Researcher: The target is a YlbF family regulator from Tepidibacter: MNNKTKELVEFICDTDEFMNLKNAKRNIDKNKNLKKQVDDFKKRQLKMQKSKLSKEQLNSEMMRLNNDFKALHEIPQVTEFFQSTKEFNNMMFNLFKEINILLDSKLNSKK

The starting antibody Fv, with heavy (HC) and light (LC) chains each numbered sequentially, is: VH: QVQLKESGPGLVAPSQSLSITCTVSGFLLPFYDVHWVRQPPGKGLEWLGVIDSDGNTQYNSALMSRLSINRDNSKSQVFLKLNSLQTDDTAIYYCARGNSDYMQQFAYWGQGTLVTVSA VL: DIQMTQSPASLSASVGETVTITCRASENVVNFLAWYQHKQGKSPQLLVYNARNLAEGVPSRFSGSGSGTQFSLKINSLQPEDFGSYYCQHIMDLPLTFGGGTKLEIK

Co-folded model of the target and the binder:
Amino acid sequence: MNNKTKELVEFICDTDEFMNLKNAKRNIDKNKNLKKQVDDFKKRQLKMQKSKLSKEQLNSEMMRLNNDFKALHEIPQVTEFFQSTKEFNNMMFNLFKEINILLDSKLNSKK
Amino acid sequence: QVQLKESGPGLVAPSQSLSITCTVSGFLLPFYDVHWVRQPPGKGLEWLGVIDSDGNTQYNSALMSRLSINRDNSKSQVFLKLNSLQTDDTAIYYCARGNSDYMQQFAYWGQGTLVTVSA
Amino acid sequence: DIQMTQSPASLSASVGETVTITCRASENVVNFLAWYQHKQGKSPQLLVYNARNLAEGVPSRFSGSGSGTQFSLKINSLQPEDFGSYYCQHIMDLPLTFGGGTKLEIK
């Protein structure tokens, strides 16, 4: 089990999608101010989803987050990071979908 | 708190166009897919279409010539437009969000808005 | 497009009984199937995703089973609040088609 899991992770790490994400993340992390802005934005998104906010507080936070996203997305390093994240997540989803298709084939095999 | 709310015209004449607005809260549109579903009276649920996190759309093939979905990310709104209305377009219309932008099961639904197409 | 055939179309049962609703897909959808409860005047509620996983807050008397093209939703020990309509939906590929529904009525 553990050796096969390590092999799968190594395969994922060798994909273009992972390498692109890693490079984009490194480019964000080189700039401490930019890293802080991106990290703070992500934390505020998560907090908004999990926190109980009044309707007024939620609307205000939604408006601030939308404005912050628009501004951040104009920064090329941030645009590439968000795009690379989407592409990697899509690759991972397709990988899990393929695993499920193969497992279903084995469960329905007459052998 | 994830919430969706539909707002529509209520009553619309045949041959006109239907416009419904889905206002979302608790999540940002560039990170999630939003789907539209309707239920005609006495009938089952019908999937209408989706606008994905990138703003790309796909529609139910039976309706695709009359249907469009758009959004305004800054207002947290998704718009459904259905042209050339017929009386059998009378239905409760829902918007829904999946559990994640890659998982399409609909964990969060709006309350629904009834649209009646009648002369 | 993948078509979903749901049966029965309607079902009468008493509180405390166990019922099973079935759903067939026209193509292999693996485990990419969801079940919803829909009560008149309310929004649909997700019960089961990926064929077997209960959604958050759903009572354990609900269970999903199946894979490939044949799926079931089982409701053990029916409660008064369980009466309403039930829909399956494949989530394999777009379009995400629904089954025709099952109306569960109190006997």

Modeller: All structures and binding outcomes here are computed predictions, not measurements.

Researcher: The first round is HC Met103→Pro/HC Gln104→Leu/LC Asn31→Ile. The two CDR-H3 residues have no steady target contact, and Asn31 in CDR-L1 grazes target Asn100. Is predicted binding up, down or flat?

Modeller: Down, by a lot. The variant has no reliable pose, and any of the three mutations could be responsible. The start remains the working design.

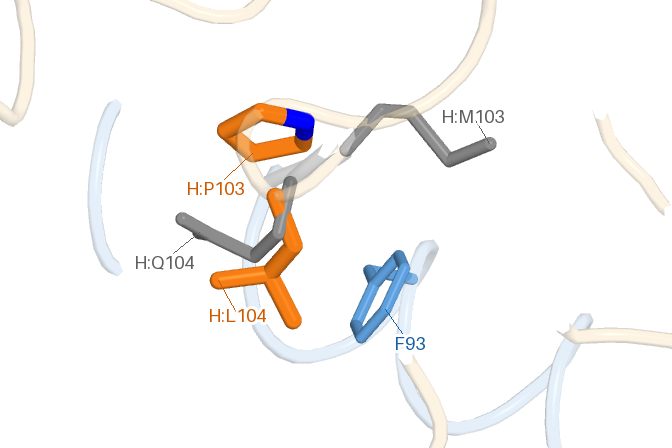
HC Met103→Pro/HC Gln104→Leu overlaid on the earlier pose near target Phe93, with old side chains gray, new ones orange and target residues blue. Only one of the repeated predictions is pictured each time, with dashes for its possible hydrogen bonds; only those that persist from model to model count as bonds in the text.

Researcher: Is LC Asn31→Ile alone, at that light touch on target Asn100, bad news for binding?

Modeller: Yes, very bad news in the prediction, with no dependable pose. Isoleucine is branched and cannot hydrogen-bond through its side chain, so it may suit this polar neighbour poorly.

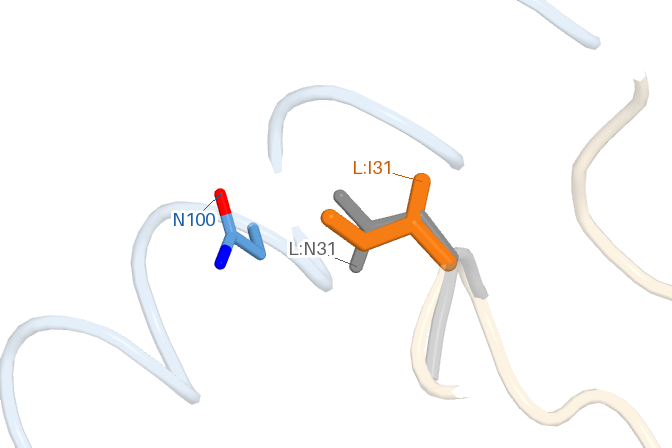
LC Asn31→Ile overlaid on the earlier pose beside target Asn100.

Researcher: Take HC Gly26→Asn/HC Tyr102→Arg/LC Asp93→Glu. Gly26 in CDR-H1 brushes target Met48, Gln49, Leu58 and Met62. Tyr102 in CDR-H3 rests on target Asn89 and Phe93, and Asp93 in CDR-L3 forms a salt bridge with target Lys97. Is binding unchanged?

Modeller: No, predicted binding falls sharply, and the placement becomes uncertain. Losing an aromatic partner for Phe93 or crowding the glycine's position could explain it, but neither is isolated.

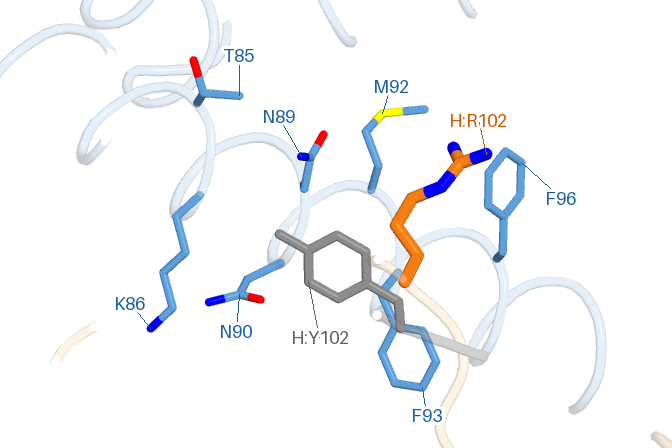
HC Tyr102→Arg among target residues including Lys86, Asn89, Phe93 and Phe96.

Researcher: HC Met103→Pro/LC Asn31→Ile changes one residue with no steady contact and one at the edge of target Asn100. Should it bind worse than the working design?

Modeller: Yes, it is predicted to be far worse, with no credible pose. Ile31 does this alone, so we learn little about the proline.

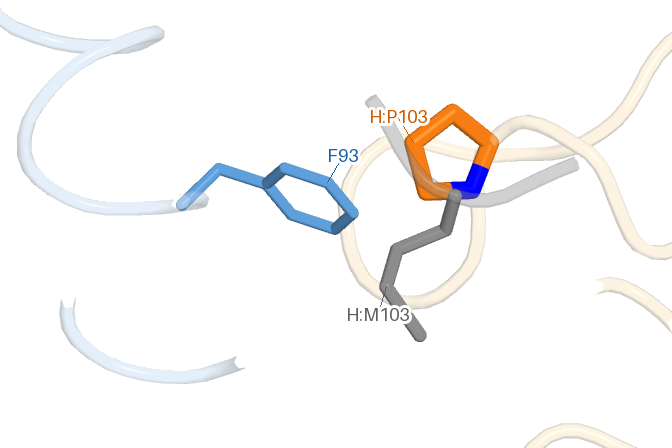
HC Met103→Pro superimposed on the earlier pose near target Phe93.

Researcher: Does HC Met103→Pro by itself, replacing a methionine without a stable contact, weaken or strengthen binding?

Modeller: It greatly weakens predicted binding and leaves the pose unresolved. Lost contacts don't explain that. Proline restricts the backbone, and may bend CDR-H3 unfavorably among these particular neighbours.

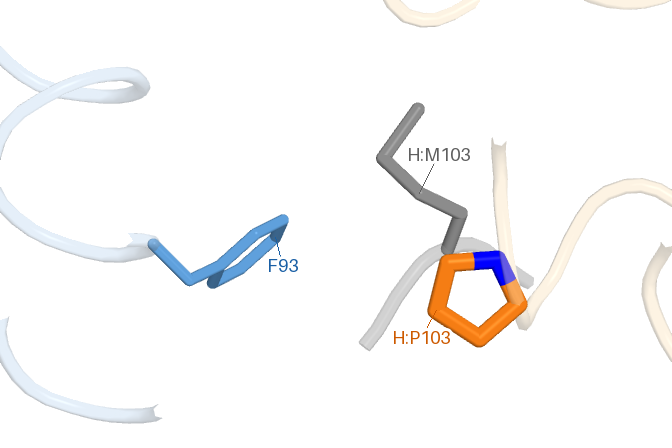
HC Met103→Pro alone, overlaid on the earlier pose near target Phe93.

Researcher: Explain what HC Leu28→Asn/HC Tyr102→Phe/LC Asn31→Gln does. Leu28 in CDR-H1 nestles against target Phe41, Gln45, Met62 and Leu65. Tyr102 lies on target Asn89 and Phe93, and Asn31 skims target Asn100.

Modeller: It severely impairs predicted binding, and no trustworthy pose emerges. A polar amide in that largely hydrophobic patch is a plausible cause, though losing the tyrosine hydroxyl or lengthening Asn31 may contribute.

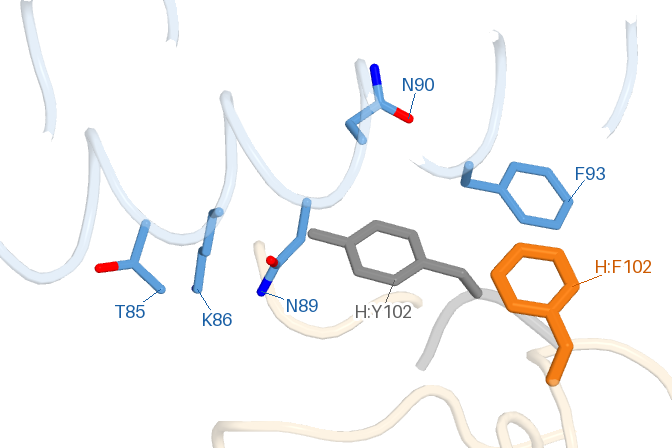
HC Tyr102→Phe overlaid on the earlier pose near target Lys86, Asn89 and Phe93.

Researcher: HC Leu28→Thr changes only the leucine facing target Phe41, Gln45, Met62 and Leu65. Up, down or flat?

Modeller: Far down in the prediction, without a settled pose. Threonine is shorter and more polar, so it probably cannot fill the patch as leucine does. The working design is still the start.

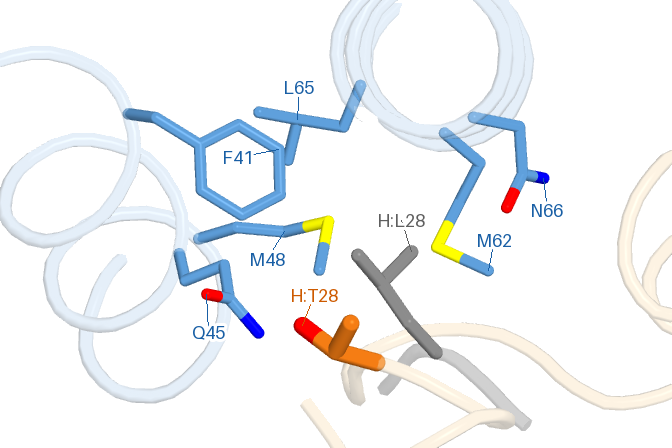
HC Leu28→Thr overlaid on the earlier pose among target Phe41, Gln45, Met62 and Leu65.

Researcher: HC Asp33 in CDR-H1 has no steady target contact. Is HC Asp33→Ser bad news?

Modeller: No, it's good news: predicted binding improves, and this becomes the working design. The contacts don't show why. Serine makes no steady contact either, while LC Val30 loses its packing on target Asn100 and LC Asp93 its salt bridge to target Lys97. Removing a charge may help the loops indirectly.

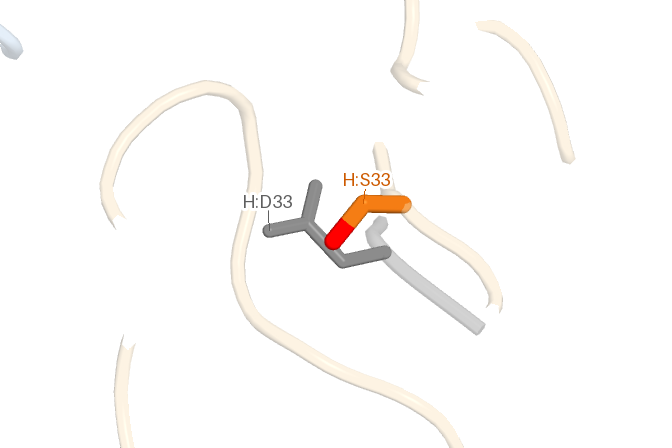
HC Asp33→Ser, with no target residue close enough to draw.

Researcher: HC Tyr32 in CDR-H1 now only grazes target Gln49. Does HC Tyr32→Phe leave binding unchanged?

Modeller: Yes, it is predicted to be about the same, so tyrosine stays. Phenylalanine has no steady contact, suggesting the hydroxyl adds little in this design. The LC contacts just lost return, and the hydrogen bond to target Asp104 passes from LC Ser67 to LC Asn28.

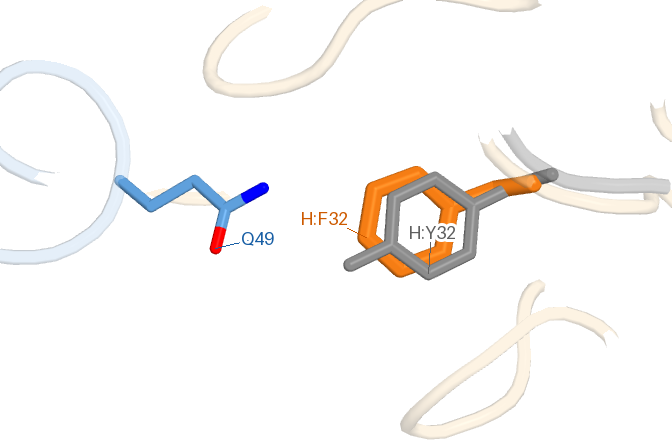
HC Tyr32→Phe beside target Gln49.

Researcher: In HC Leu28→Arg/LC Phe32→Thr, the leucine sits against target Phe41, Gln45, Met62 and Leu65, and the CDR-L1 phenylalanine against target Lys97. Should this bind worse than the working design?

Modeller: Yes, far worse by prediction, with no convincing pose. Arginine brings charge to a greasy patch, and threonine offers less surface to the lysine's hydrocarbon stem. Either could be costly.

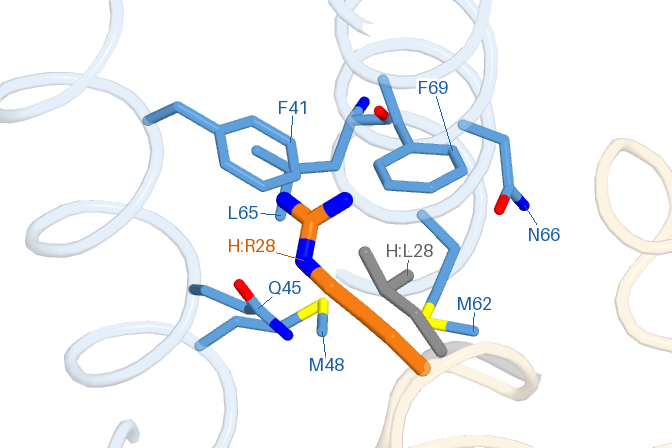
HC Leu28→Arg overlaid on the earlier pose near target Phe41, Met62, Leu65 and Phe69.

Researcher: Consider HC Met103→Pro/HC Gln105→Arg in CDR-H3. Met103 now brushes target Phe93, and Gln105 has no steady contact. Does this weaken or strengthen binding?

Modeller: It strengthens predicted binding, and both mutations carry forward. Pro103 packs against Phe93, while Arg105 makes no steady contact. LC Val30 regains target Asn100, and LC Asp93 its salt bridge. The same proline was harmful in the starting design, so Ser33, Arg105 or both may let the loop accommodate it.

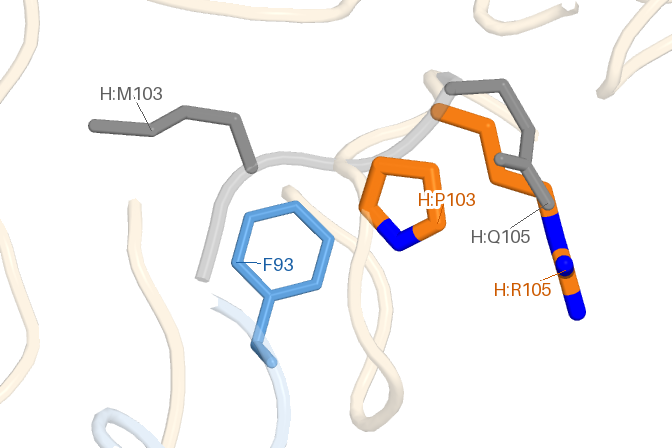
HC Met103→Pro/HC Gln105→Arg near target Phe93, with the old binder overlaid on the new pose.

Researcher: LC Val30 in CDR-L1 lies against target Asn100 and Ile101. What does LC Val30→Leu do?

Modeller: It impairs predicted binding, so valine stays. Leucine keeps both contacts and also reaches target Lys97, so the loss isn't evident from the contacts. Compact valine may simply fit this helix surface better.

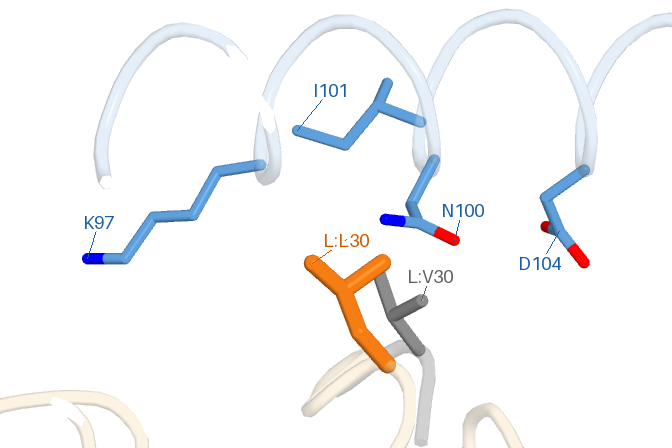
LC Val30→Leu with target Lys97, Asn100, Ile101 and Asp104.

Researcher: LC Met92 in CDR-L3 lightly touches target Phe93 and Lys97. With LC Met92→Tyr, is binding up, down or flat?

Modeller: Down, as modelled, and methionine is retained. Tyr92 packs against Lys97 and forms a backbone hydrogen bond to it, and HC Tyr102 gains contact with target Asn90. Those additions don't account for the decline, though a rigid ring may be harder to accommodate than flexible methionine.

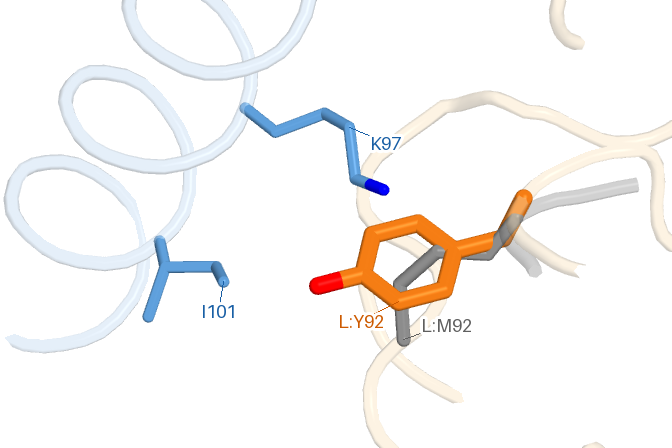
LC Met92→Tyr beside target Lys97 and Ile101.

Researcher: Is HC Phe106→Leu/LC Asp93→Glu bad news? Phe106 in CDR-H3 has no steady target contact, and Asp93 pairs with target Lys97.

Modeller: No, the prediction is good news, and this becomes the working design. Glu93 keeps the salt bridge, and Leu106 makes no steady contact. The longer acid or altered packing beneath CDR-H3 might help, but their effects can't be separated.

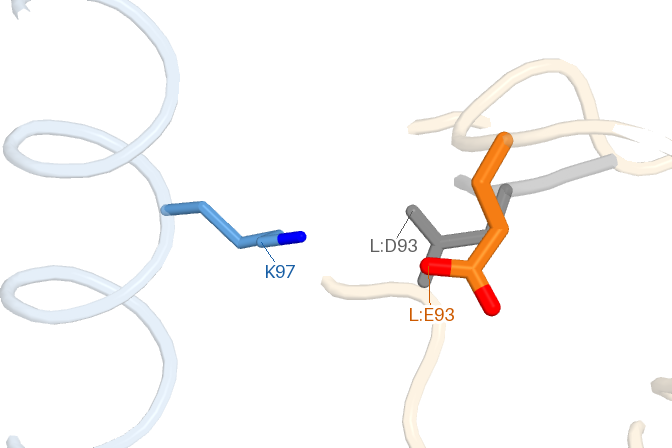
LC Asp93→Glu with target Lys97.

Researcher: On this background, LC Val30 still contacts target Asn100 and Ile101. Does LC Val30→Leu leave binding unchanged?

Modeller: No, predicted binding goes down, and valine stays. Leucine touches Lys97 and Asn100 but loses Ile101. LC Phe32 gains packing on target Lys97 and HC Asp54 on target Lys86, while LC Glu93 loses its salt bridge. Leucine crowds toward Lys97 in both backgrounds, which suggests it is too long here.

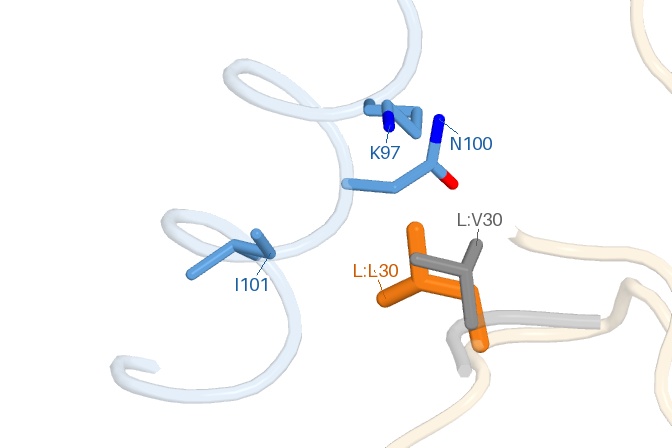
LC Val30→Leu with target Lys97, Asn100 and Ile101.

Researcher: Take HC Ser100→Glu/HC Gln104→Leu/LC Glu93→Asp. Neither CDR-H3 residue has a steady contact, and Glu93 bridges to target Lys97. Should it bind worse than the working design?

Modeller: No, it is predicted to bind better, and all three carry forward. Glu100 and Leu104 each graze target Phe93, and Asp93 keeps the bridge. HC Tyr102 gains packing on target Phe96 and Lys97, and HC Pro30 a backbone hydrogen bond to target Lys86. HC Ser53 loses one hydrogen bond to Lys86, and HC Asp101 its hold on target Asn89. CDR-H3 may be seated better, though no single mutation can be credited.

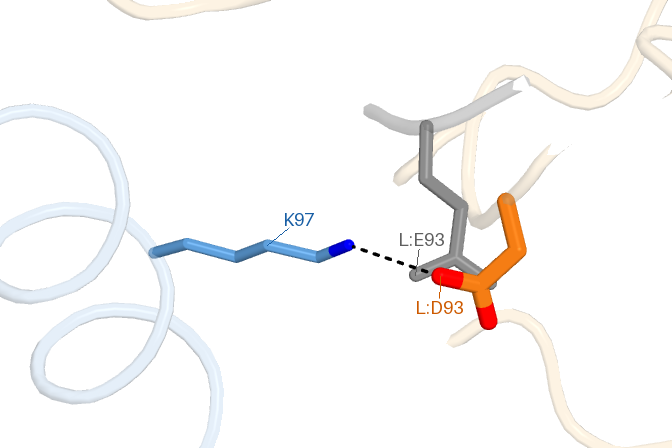
LC Glu93→Asp with target Lys97.

Researcher: HC Ser53 in CDR-H2 still has a backbone hydrogen bond to target Lys86. Does HC Ser53→Asp weaken or strengthen binding?

Modeller: It weakens predicted binding drastically, leaving no reliable pose, so serine stays. An acid near lysine looks attractive, but HC Asp54 is already next door, and a second charge might distort the turn.

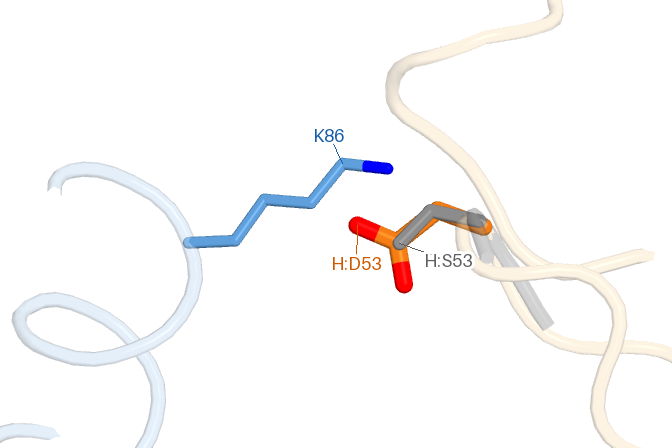
HC Ser53→Asp overlaid on the earlier pose beside target Lys86.

Researcher: Explain the effect of HC Phe27→Leu/HC Leu28→Gly in CDR-H1. Phe27 skims target Met48, Gln49 and Met62, and Leu28 presses against target Phe41, Met62 and Leu65.

Modeller: It badly impairs predicted binding, with no dependable pose, and is dropped. Glycine probably leaves the hydrophobic patch unfilled, and losing the neighbouring ring may also unsettle the loop.

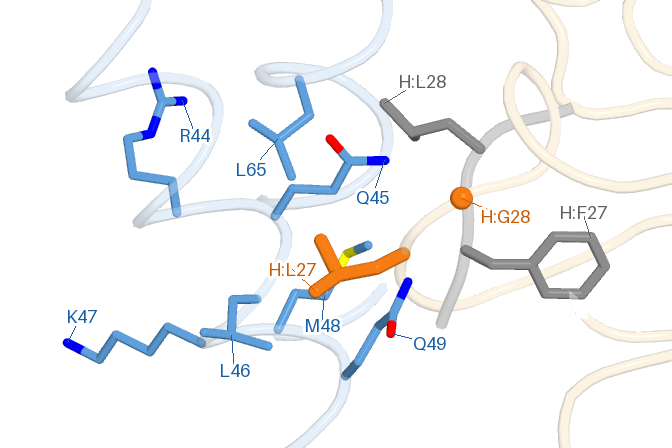
HC Phe27→Leu/HC Leu28→Gly overlaid on the earlier pose near target Gln45, Met48, Gln49 and Leu65.

Researcher: Which design is best overall?

Modeller: The one from round sixteen, which has a confidently modelled interface and is predicted to bind far better than the start. It carries HC Asp33→Ser/Ser100→Glu/Met103→Pro/Gln104→Leu/Gln105→Arg/Phe106→Leu, with the LC back at its starting sequence: VH: QVQLKESGPGLVAPSQSLSITCTVSGFLLPFYSVHWVRQPPGKGLEWLGVIDSDGNTQYNSALMSRLSINRDNSKSQVFLKLNSLQTDDTAIYYCARGNEDYPLRLAYWGQGTLVTVSA VL: DIQMTQSPASLSASVGETVTITCRASENVVNFLAWYQHKQGKSPQLLVYNARNLAEGVPSRFSGSGSGTQFSLKINSLQPEDFGSYYCQHIMDLPLTFGGGTKLEIK

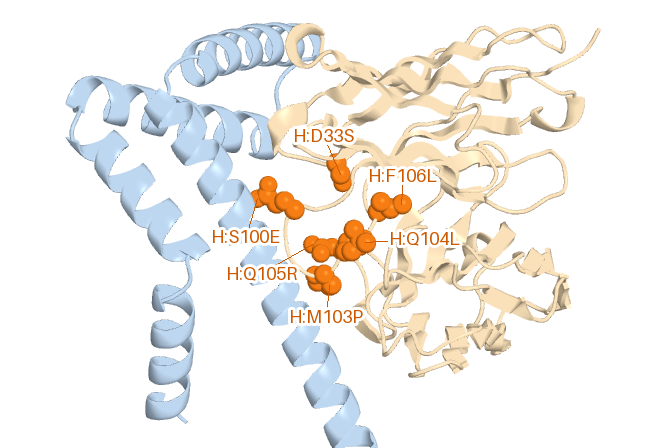
The final complex, with the target pale blue, the binder pale orange and side chains that differ from the start as orange spheres.

Researcher: What does this target want from a binder?

Modeller: The predictions favor hydrophobic cover on two patches. At the first, HC Leu28 meets target Phe41, Met62 and Leu65, with HC Pro30 and Phe31 extending to target Phe69. At the second, aromatic HC Tyr102 lies across target Phe93, Phe96 and Lys97, while compact LC Val30 and aromatic LC Phe32 cover target Ile101.

Around these, they favor matched polar partners: HC Asp54 for target Lys86, either acid at LC position 93 for target Lys97, and LC Asn31 for target Asn100, to which it finally hydrogen-bonds. Framework serines HC Ser76 and LC Ser67 bond to target Asn66 and Asp104, respectively.

They disfavor giving up HC Leu28, most clearly for threonine, as well as leucine at LC 30, isoleucine at LC 31, tyrosine at LC 92 and aspartate at HC 53. The predicted gains come with changes at HC 33 and in CDR-H3, at residues that touch the target little, and HC Pro103 is favored only alongside other mutations.